The surface covered by the binder lay on a membrane-associated protein from Planctomycetia and comprised two helical stretches, a strand near the amino terminus and a patch near the carboxyl terminus. It mixed aliphatic and small polar side chains with several glutamates. The binder was a 124-residue nanobody. All structures and outcomes described here were computed, and none rests on a measured affinity.

The target sequence was: MRNEKVELTKVIVVTETQLEDEMLTHFKSLGIKGFTCMSCWGQGHHQVYDEPFIGHSQTRIEIVTTEAIADEIVDYCRQDAYENRAVSAYFELVQVRDPERFV

The starting nanobody was: EVQLLESGGGEVQPGGSLRLSCAASGFTISDYYVSWYRQAPGKQREWVSTINNEGELYYAESVKGRFTISRDNAKNTLYLQMSSLRAEDTAVYYCATSTLYLTPRGRLETKWYWGQGTLVTVKP

Predicted structure:
Amino acid sequence: MRNEKVELTKVIVVTETQLEDEMLTHFKSLGIKGFTCMSCWGQGHHQVYDEPFIGHSQTRIEIVTTEAIADEIVDYCRQDAYENRAVSAYFELVQVRDPERFV
Amino acid sequence: EVQLLESGGGEVQPGGSLRLSCAASGFTISDYYVSWYRQAPGKQREWVSTINNEGELYYAESVKGRFTISRDNAKNTLYLQMSSLRAEDTAVYYCATSTLYLTPRGRLETKWYWGQGTLVTVKP
């Protein structure tokens, strides 16, 4: 028999790779149980475009957690210190059968 | 009921030191992530430091090397030792913790608990 599905929130942060470690330090302080990081590149509406061979790489960080913790993560990403940095964050609703792996 | 009561705020000269306390009741602080936050007038609340249930310590970059978080489990009290204080550290300081609960819709959610705050003023 399957466990019942429980709703959680997946928050996605796309950031300059140089900010990854300080962000993860804060996210861990919020009690997240885990995260996935992946290298990425892309184009945004407000980004200054660099050539791929000379530009900064970005990091995509995915965290499945509660909505309140995801909100704290997004608020952190919107802090004044990051106003001119390549940082964005957004949410997805997800369902899981093993919530203890995530919260 | 969960309560958090901060104390130890006051006025201090630049470069000075101050120790904040947060007396907790209604829960055992060593079982939870417990944190300090601060809010200067007209600014968003800013995370300062956290100690988790395993005793791991976390600091915001702006305070690293100057502030030390600790707890006394026998007194159920959280501390923030602040040194090398600067004008930009002026704020109301809050302690906070959080718990999980399951909503009737089947969502796991986090509830935050906050103290009323203690004012720290670093003189110009």

Residues are numbered sequentially along each chain, without an antibody scheme, and belong to the binder unless assigned to the target. Each round mutated the best design so far, termed the template.

The first round combined Pro104Ser, Gly106Arg and Glu109Gln in CDR3, and predicted binding deteriorated. In the template, Pro104 had no steady contact, Gly106 formed a backbone hydrogen bond with target Glu7, and Glu109 lay near the like charge of target Glu67. The variant could not be placed confidently on the target, so the loss could not be traced to any one mutation.

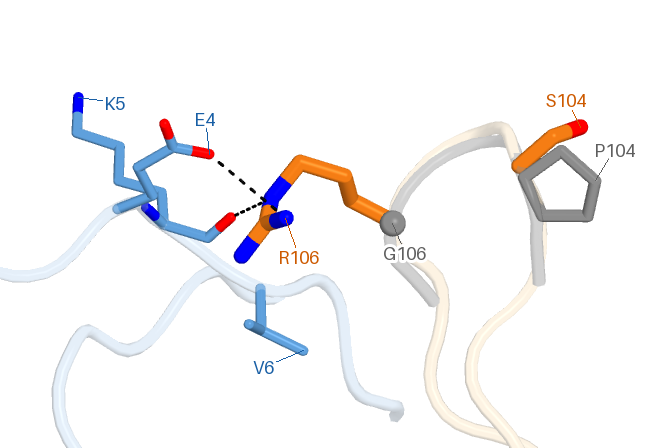
Gly106Arg and Pro104Ser are shown near target Glu4, Lys5 and Val6, with old side chains in gray, new ones in orange and target residues in blue. Dashes in these pictures mark polar contacts in a single prediction; only those that persist from model to model count as bonds in the text.

After Tyr33Ser in CDR1 and Thr50Leu in CDR2, binding was predicted to be reduced. Tyr33 had rested against target Ser29, Leu30 and Gly31 at the end of a helix, and Thr50 against the same serine. No reliable complex emerged. Removing the ring or crowding the serine with a larger neighbour could each have been responsible.

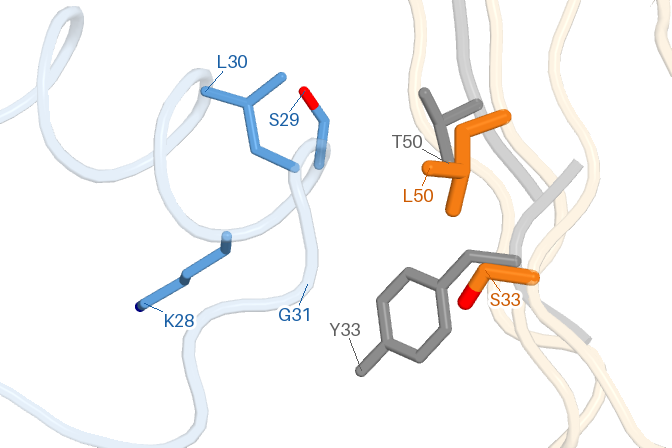
Tyr33Ser and Thr50Leu are shown beside target Lys28, Ser29, Leu30 and Gly31.

Introduced into the template, Tyr58Gly in CDR2 and Thr110Asn in CDR3 produced a loss in modelled binding. Tyr58 had covered target Thr25, Lys28 and Ser29, while Thr110 had hydrogen-bonded to target Thr66 and touched target Ile69. Glycine offers no side chain for packing, and asparagine lacks the methyl group of threonine. Either might have mattered, but the variant's binding geometry was too uncertain to tell.

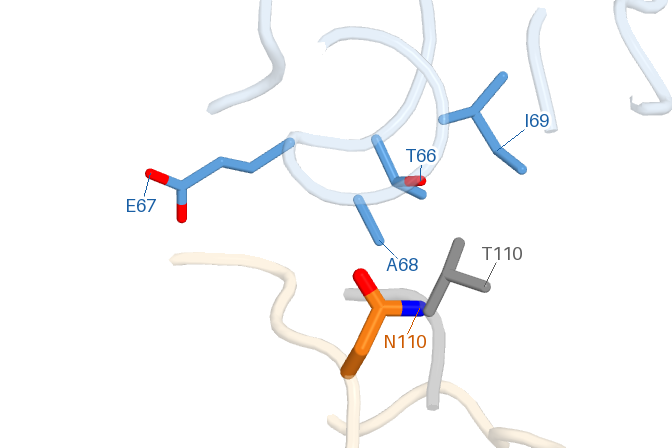
Thr110Asn is shown with target Thr66, Glu67, Ala68 and Ile69.

The fourth round set Thr50Val alone against the template, and the predicted advantage went to the template. Valine is about the size of threonine but carries a methyl in place of the hydroxyl, and this sufficed to leave the complex poorly defined. As the leucine variant had also fared badly, a small polar residue seemed preferable opposite target Ser29, although the packing contact alone did not explain why.

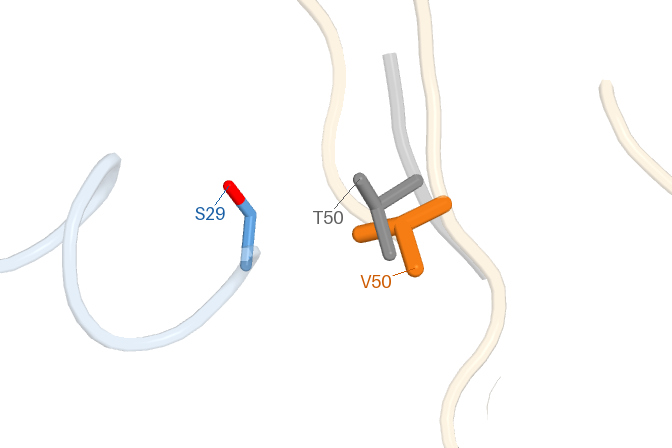
Thr50Val is shown opposite target Ser29.

Val34Met in CDR1, Asn53Asp in CDR2 and Gly106Arg in CDR3 left the modelled binder about as sticky as before. Positions 34 and 53 made no steady contact in either form. Arg106 kept the backbone bond to target Glu7 and added a salt bridge to target Glu4 and a hydrogen bond to the backbone of target Lys5. Leu108 also gained a backbone bond to target Glu7, but Glu61 and Trp112 lost their packing against target Glu22 and Glu72, respectively. Gains and losses may have cancelled, and the mutations were not retained.

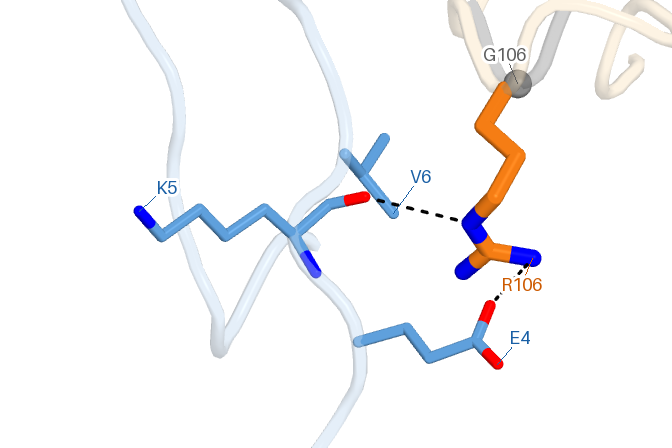
Gly106Arg is shown with target Glu4, Lys5 and Val6.

For Arg105Ser, Arg107Lys and Glu109Gln in CDR3, the finding was that predicted binding held steady. Ser105 gave up only a glancing contact with target Glu7. Lys107 preserved the salt bridges to target Glu7 and Glu67 and now packed against both, while Gln109 removed a negative charge near the latter. Leu108 meanwhile moved from target Val6 and Pro99 to target Leu8 and Val103. The starting design remained the template. Since Gly106Arg and Glu109Gln had now each been tolerated in other company, the first round's loss plausibly arose from Pro104Ser or from that particular combination.

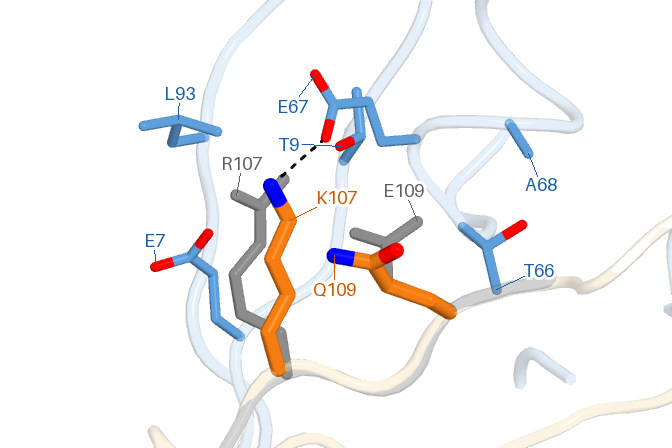
Arg107Lys and Glu109Gln are shown near target Glu7, Thr66 and Glu67.

Following Ser98Phe, Gly106Asn and Trp112Phe, all in CDR3, computed binding improved. Ser98 had lacked a steady partner, whereas Phe98 reached target Leu30. Asn106 formed hydrogen bonds with target Glu4 and the backbone of target Lys5. The smaller ring at 112 kept target Ile69 and Glu72 while exchanging target Leu30 for Ala68. The two phenylalanines thus appeared to share a hydrophobic patch previously served by the tryptophan, although no mutation could be credited separately. All three entered the template.

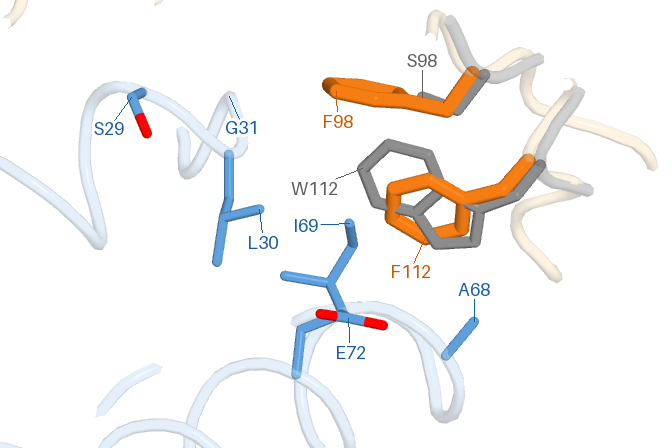
Trp112Phe and Ser98Phe are shown with target Leu30, Ala68, Ile69 and Glu72.

Added to this template, Tyr58Phe and Arg107Lys produced a gain in predicted binding. Phe58 covered target Thr25, Lys28 and Ser29 just as tyrosine had, suggesting that the hydroxyl was dispensable. Lys107 maintained the salt bridges to target Glu7 and Glu67 and added packing against the latter, perhaps because its slimmer tip fitted well between the acids. Both mutations were carried forward.

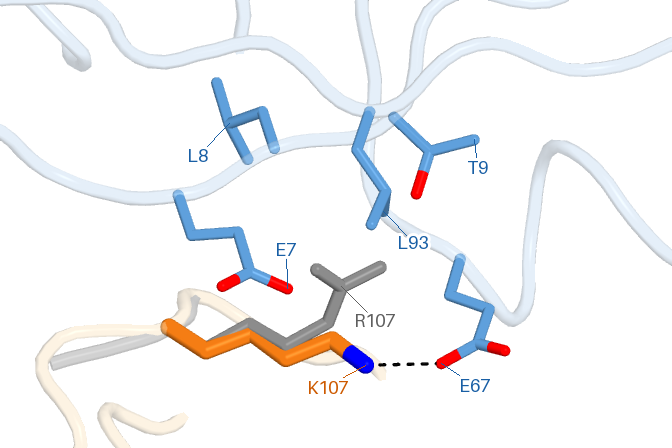
Arg107Lys is shown among target Glu7, Leu8, Thr9, Glu67 and Leu93.

When Leu108Asn in CDR3 was compared with the template, the prediction favoured the template. Leucine had nestled among target Val6, Leu8 and Pro99 while its backbone bonded to target Glu7. Asparagine abandoned these contacts for target Thr66 and Glu67. In addition, Asn106 lost a backbone bond to target Glu7, and Lys107 its salt bridge to target Glu67. Despite some new packing elsewhere, the polar residue seemed to have removed a hydrophobic anchor holding the loop along the target strand.

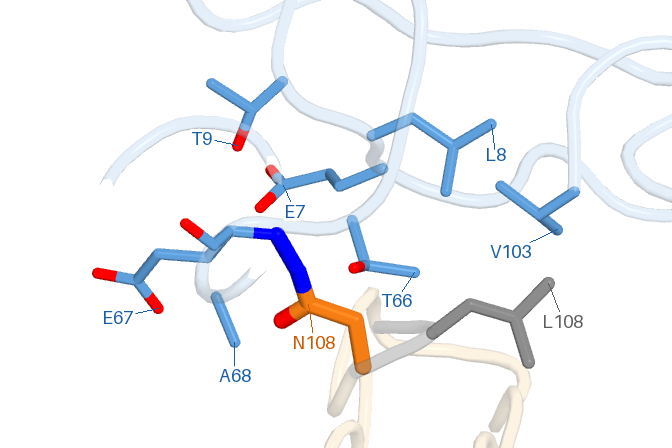
Leu108Asn is shown with target Glu7, Leu8, Thr66, Glu67 and Val103.

In the tenth round, Tyr33Ser alone rendered the binder far less sticky in the model. The tyrosine had lain against target Ser29 and Gly31, and serine made no lasting contact. The salt bridge from framework Arg45 to target Glu72 also disappeared, and Leu108 slipped from target Val6 and Pro99 toward Val103. A glycine leaves the target backbone exposed to a flat ring, and serine was probably too short to cover it.

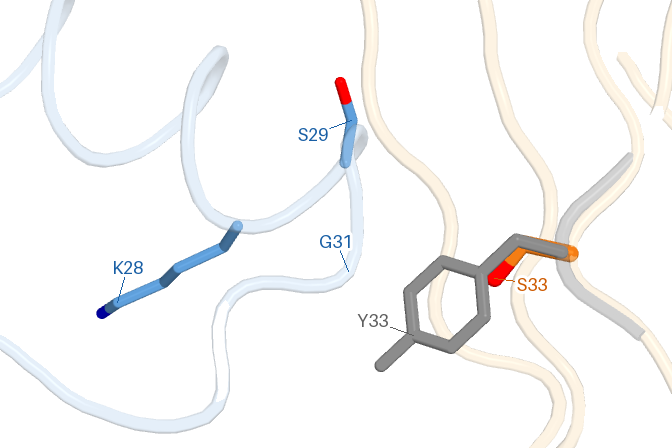
Tyr33Ser is shown beside target Lys28, Ser29 and Gly31.

The result for Phe98Thr with Phe112Ala was a sharp deterioration in predicted binding. Neither smaller residue held a contact, so packing on target Leu30, Ile69 and Glu72 was lost, together with the Arg45 salt bridge. This supported a need for bulky nonpolar groups across the two target helices, without showing which ring mattered more.

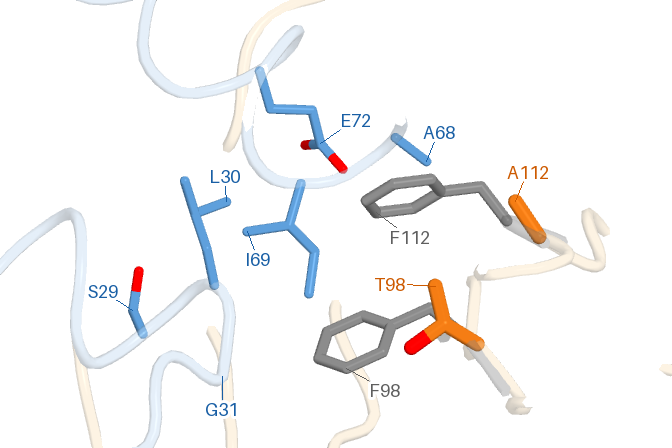
Phe112Ala and Phe98Thr are shown with target Leu30, Ala68, Ile69 and Glu72.

Binding after Tyr33Trp, Thr110Ser and Phe112Tyr was expected to be greatly reduced. Trp33 kept the tyrosine's contacts and added target Lys28. Ser110 retained the hydrogen bond to target Thr66 but, lacking a methyl group, no longer packed against that residue or target Ile69. Tyr112 only grazed target Ala68, Ile69 and Glu72, and Phe98 shifted from target Leu30 to Ile69. Three conservative mutations together appeared to have loosened the hydrophobic fit, though their individual shares were unresolved.

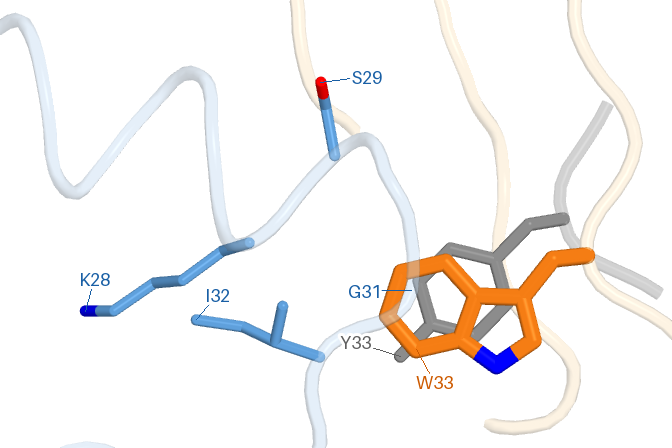
Tyr33Trp is shown with target Lys28, Ser29, Gly31 and Ile32.

Placed in the template, Phe58Arg caused a large loss in computed binding. The ring's packing on target Thr25, Lys28 and Ser29 vanished, and a positive charge now lay close to that lysine. A lysine offers a hydrocarbon stem to an aromatic neighbour but repels another cation, so lost packing and repulsion probably both contributed.

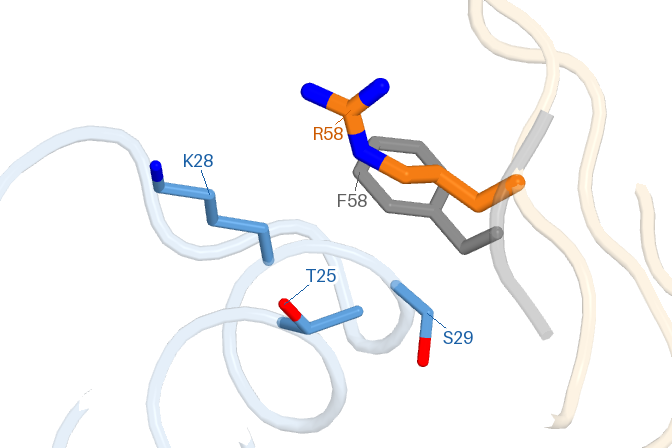
Phe58Arg is shown facing target Thr25, Lys28 and Ser29.

The reversion Phe58Tyr, set against the template, gave a predicted tie. Either ring lay on target Thr25, Lys28 and Ser29, and Phe58 was kept. This indifference to the hydroxyl pointed to Arg107Lys as the likelier source of the eighth round's gain, although that mutation had brought no net benefit alongside different partners in the sixth.

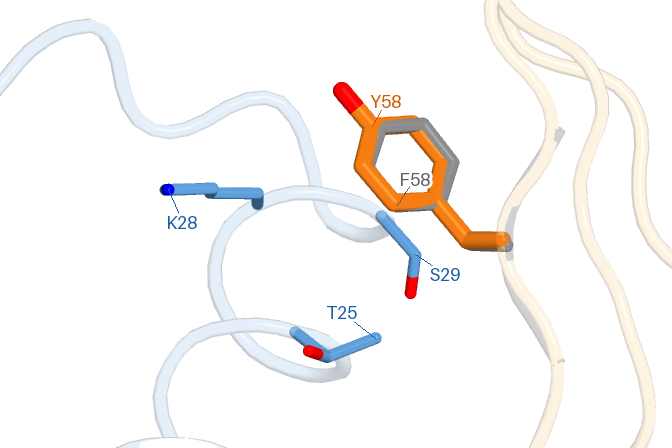
Phe58Tyr is shown facing target Thr25, Lys28 and Ser29.

Together, Phe98Gln, Leu100Trp and Asn106Asp in CDR3 made the modelled binder adhere far more weakly. Gln98 replaced packing on target Leu30 with a hydrogen bond to its backbone, and Trp100 extended from target Val103 to Thr66 and Ile69. Asp106 kept the backbone bond to target Glu7 but placed a negative charge beside target Glu4, to which asparagine had hydrogen-bonded. Repulsion and the missing phenyl ring were both plausible causes, and the tryptophan's wider reach did not rescue the variant.

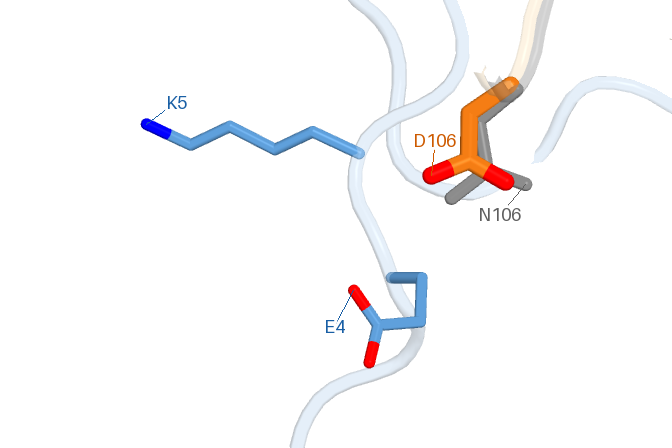
Asn106Asp is shown beside target Glu4 and Lys5.

With Phe112Lys alone, predicted binding deteriorated severely. Lysine formed a salt bridge with target Glu72, but the ring's packing on that residue and target Ile69 was lost, as was the existing bridge from Arg45 to the same glutamate. The mutation apparently traded one ion pair for another while sacrificing nonpolar contact.

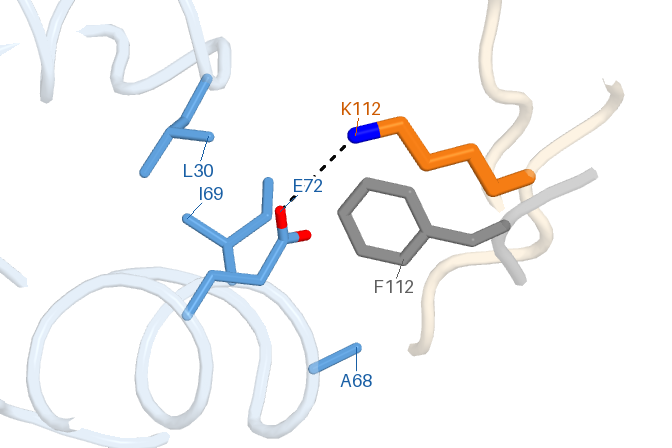
Phe112Lys is shown with target Leu30, Ala68, Ile69 and Glu72.

After Leu100Thr, binding was predicted to improve. Threonine touched target Val103, as leucine had, so its own contacts did not explain the gain. Nearby, Leu108 added target Val103 while keeping its other partners, and Glu109 no longer lay close to target Glu67, although Lys107 lost its packing on that glutamate. The smaller side chain may have allowed CDR3 to settle more favourably, and the mutation was retained.

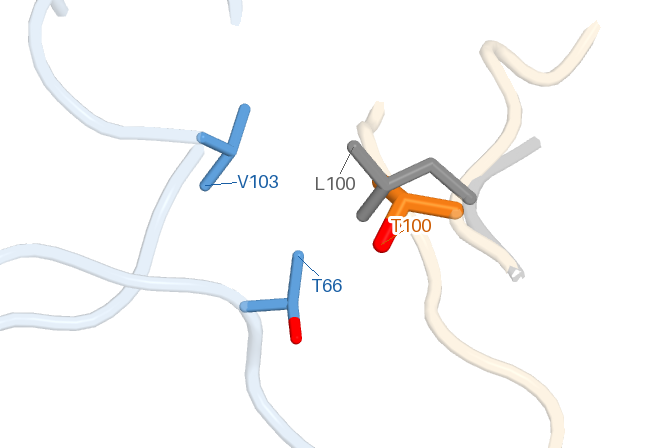
Leu100Thr is shown with target Thr66 and Val103.

This variant was the best overall, carrying Tyr58Phe, Ser98Phe, Leu100Thr, Gly106Asn, Arg107Lys and Trp112Phe. Its interface was modelled with confidence, and its predicted binding was far better than that of the starting nanobody.

Its sequence was: EVQLLESGGGEVQPGGSLRLSCAASGFTISDYYVSWYRQAPGKQREWVSTINNEGELFYAESVKGRFTISRDNAKNTLYLQMSSLRAEDTAVYYCATFTTYLTPRNKLETKFYWGQGTLVTVKP

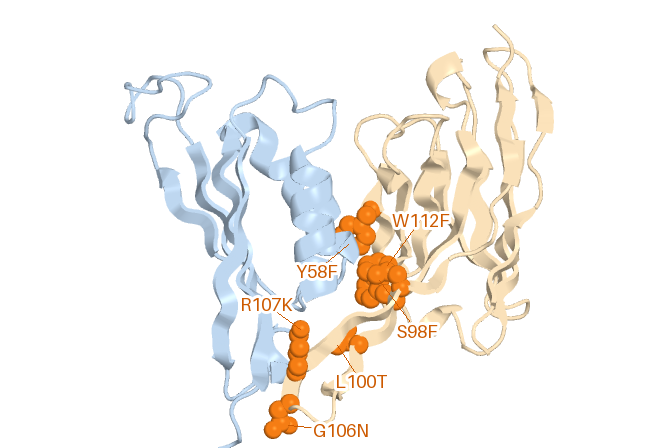
The whole final complex is shown with the target in pale blue, the binder in pale orange and side chains that differ from the start as orange spheres.

Taken together, the predictions favoured aromatic cover over the target helices: tyrosine at 33 against target Ser29 and Gly31, phenylalanine or tyrosine at 58 against target Thr25 and Lys28, and phenylalanines at 98 and 112 against target Leu30 and Ile69. Along the target strand they favoured backbone pairing with Glu7, supported from the binder by a hydrophobic leucine at 108, a neutral hydrogen-bonding asparagine at 106 and a cation, probably best lysine, at 107 beside target Glu67. Threonine was the preferred residue among those tried at 50, 100 and 110, though 110 was never tested alone, and framework Arg45 supplied the countercharge for target Glu72.

The predictions disfavoured replacing the rings with small or charged residues, making position 108 polar or position 50 aliphatic, and placing like charges beside target Lys28 or, less certainly, Glu4. A new salt bridge or hydrogen bond did not make up for lost nonpolar packing in these models.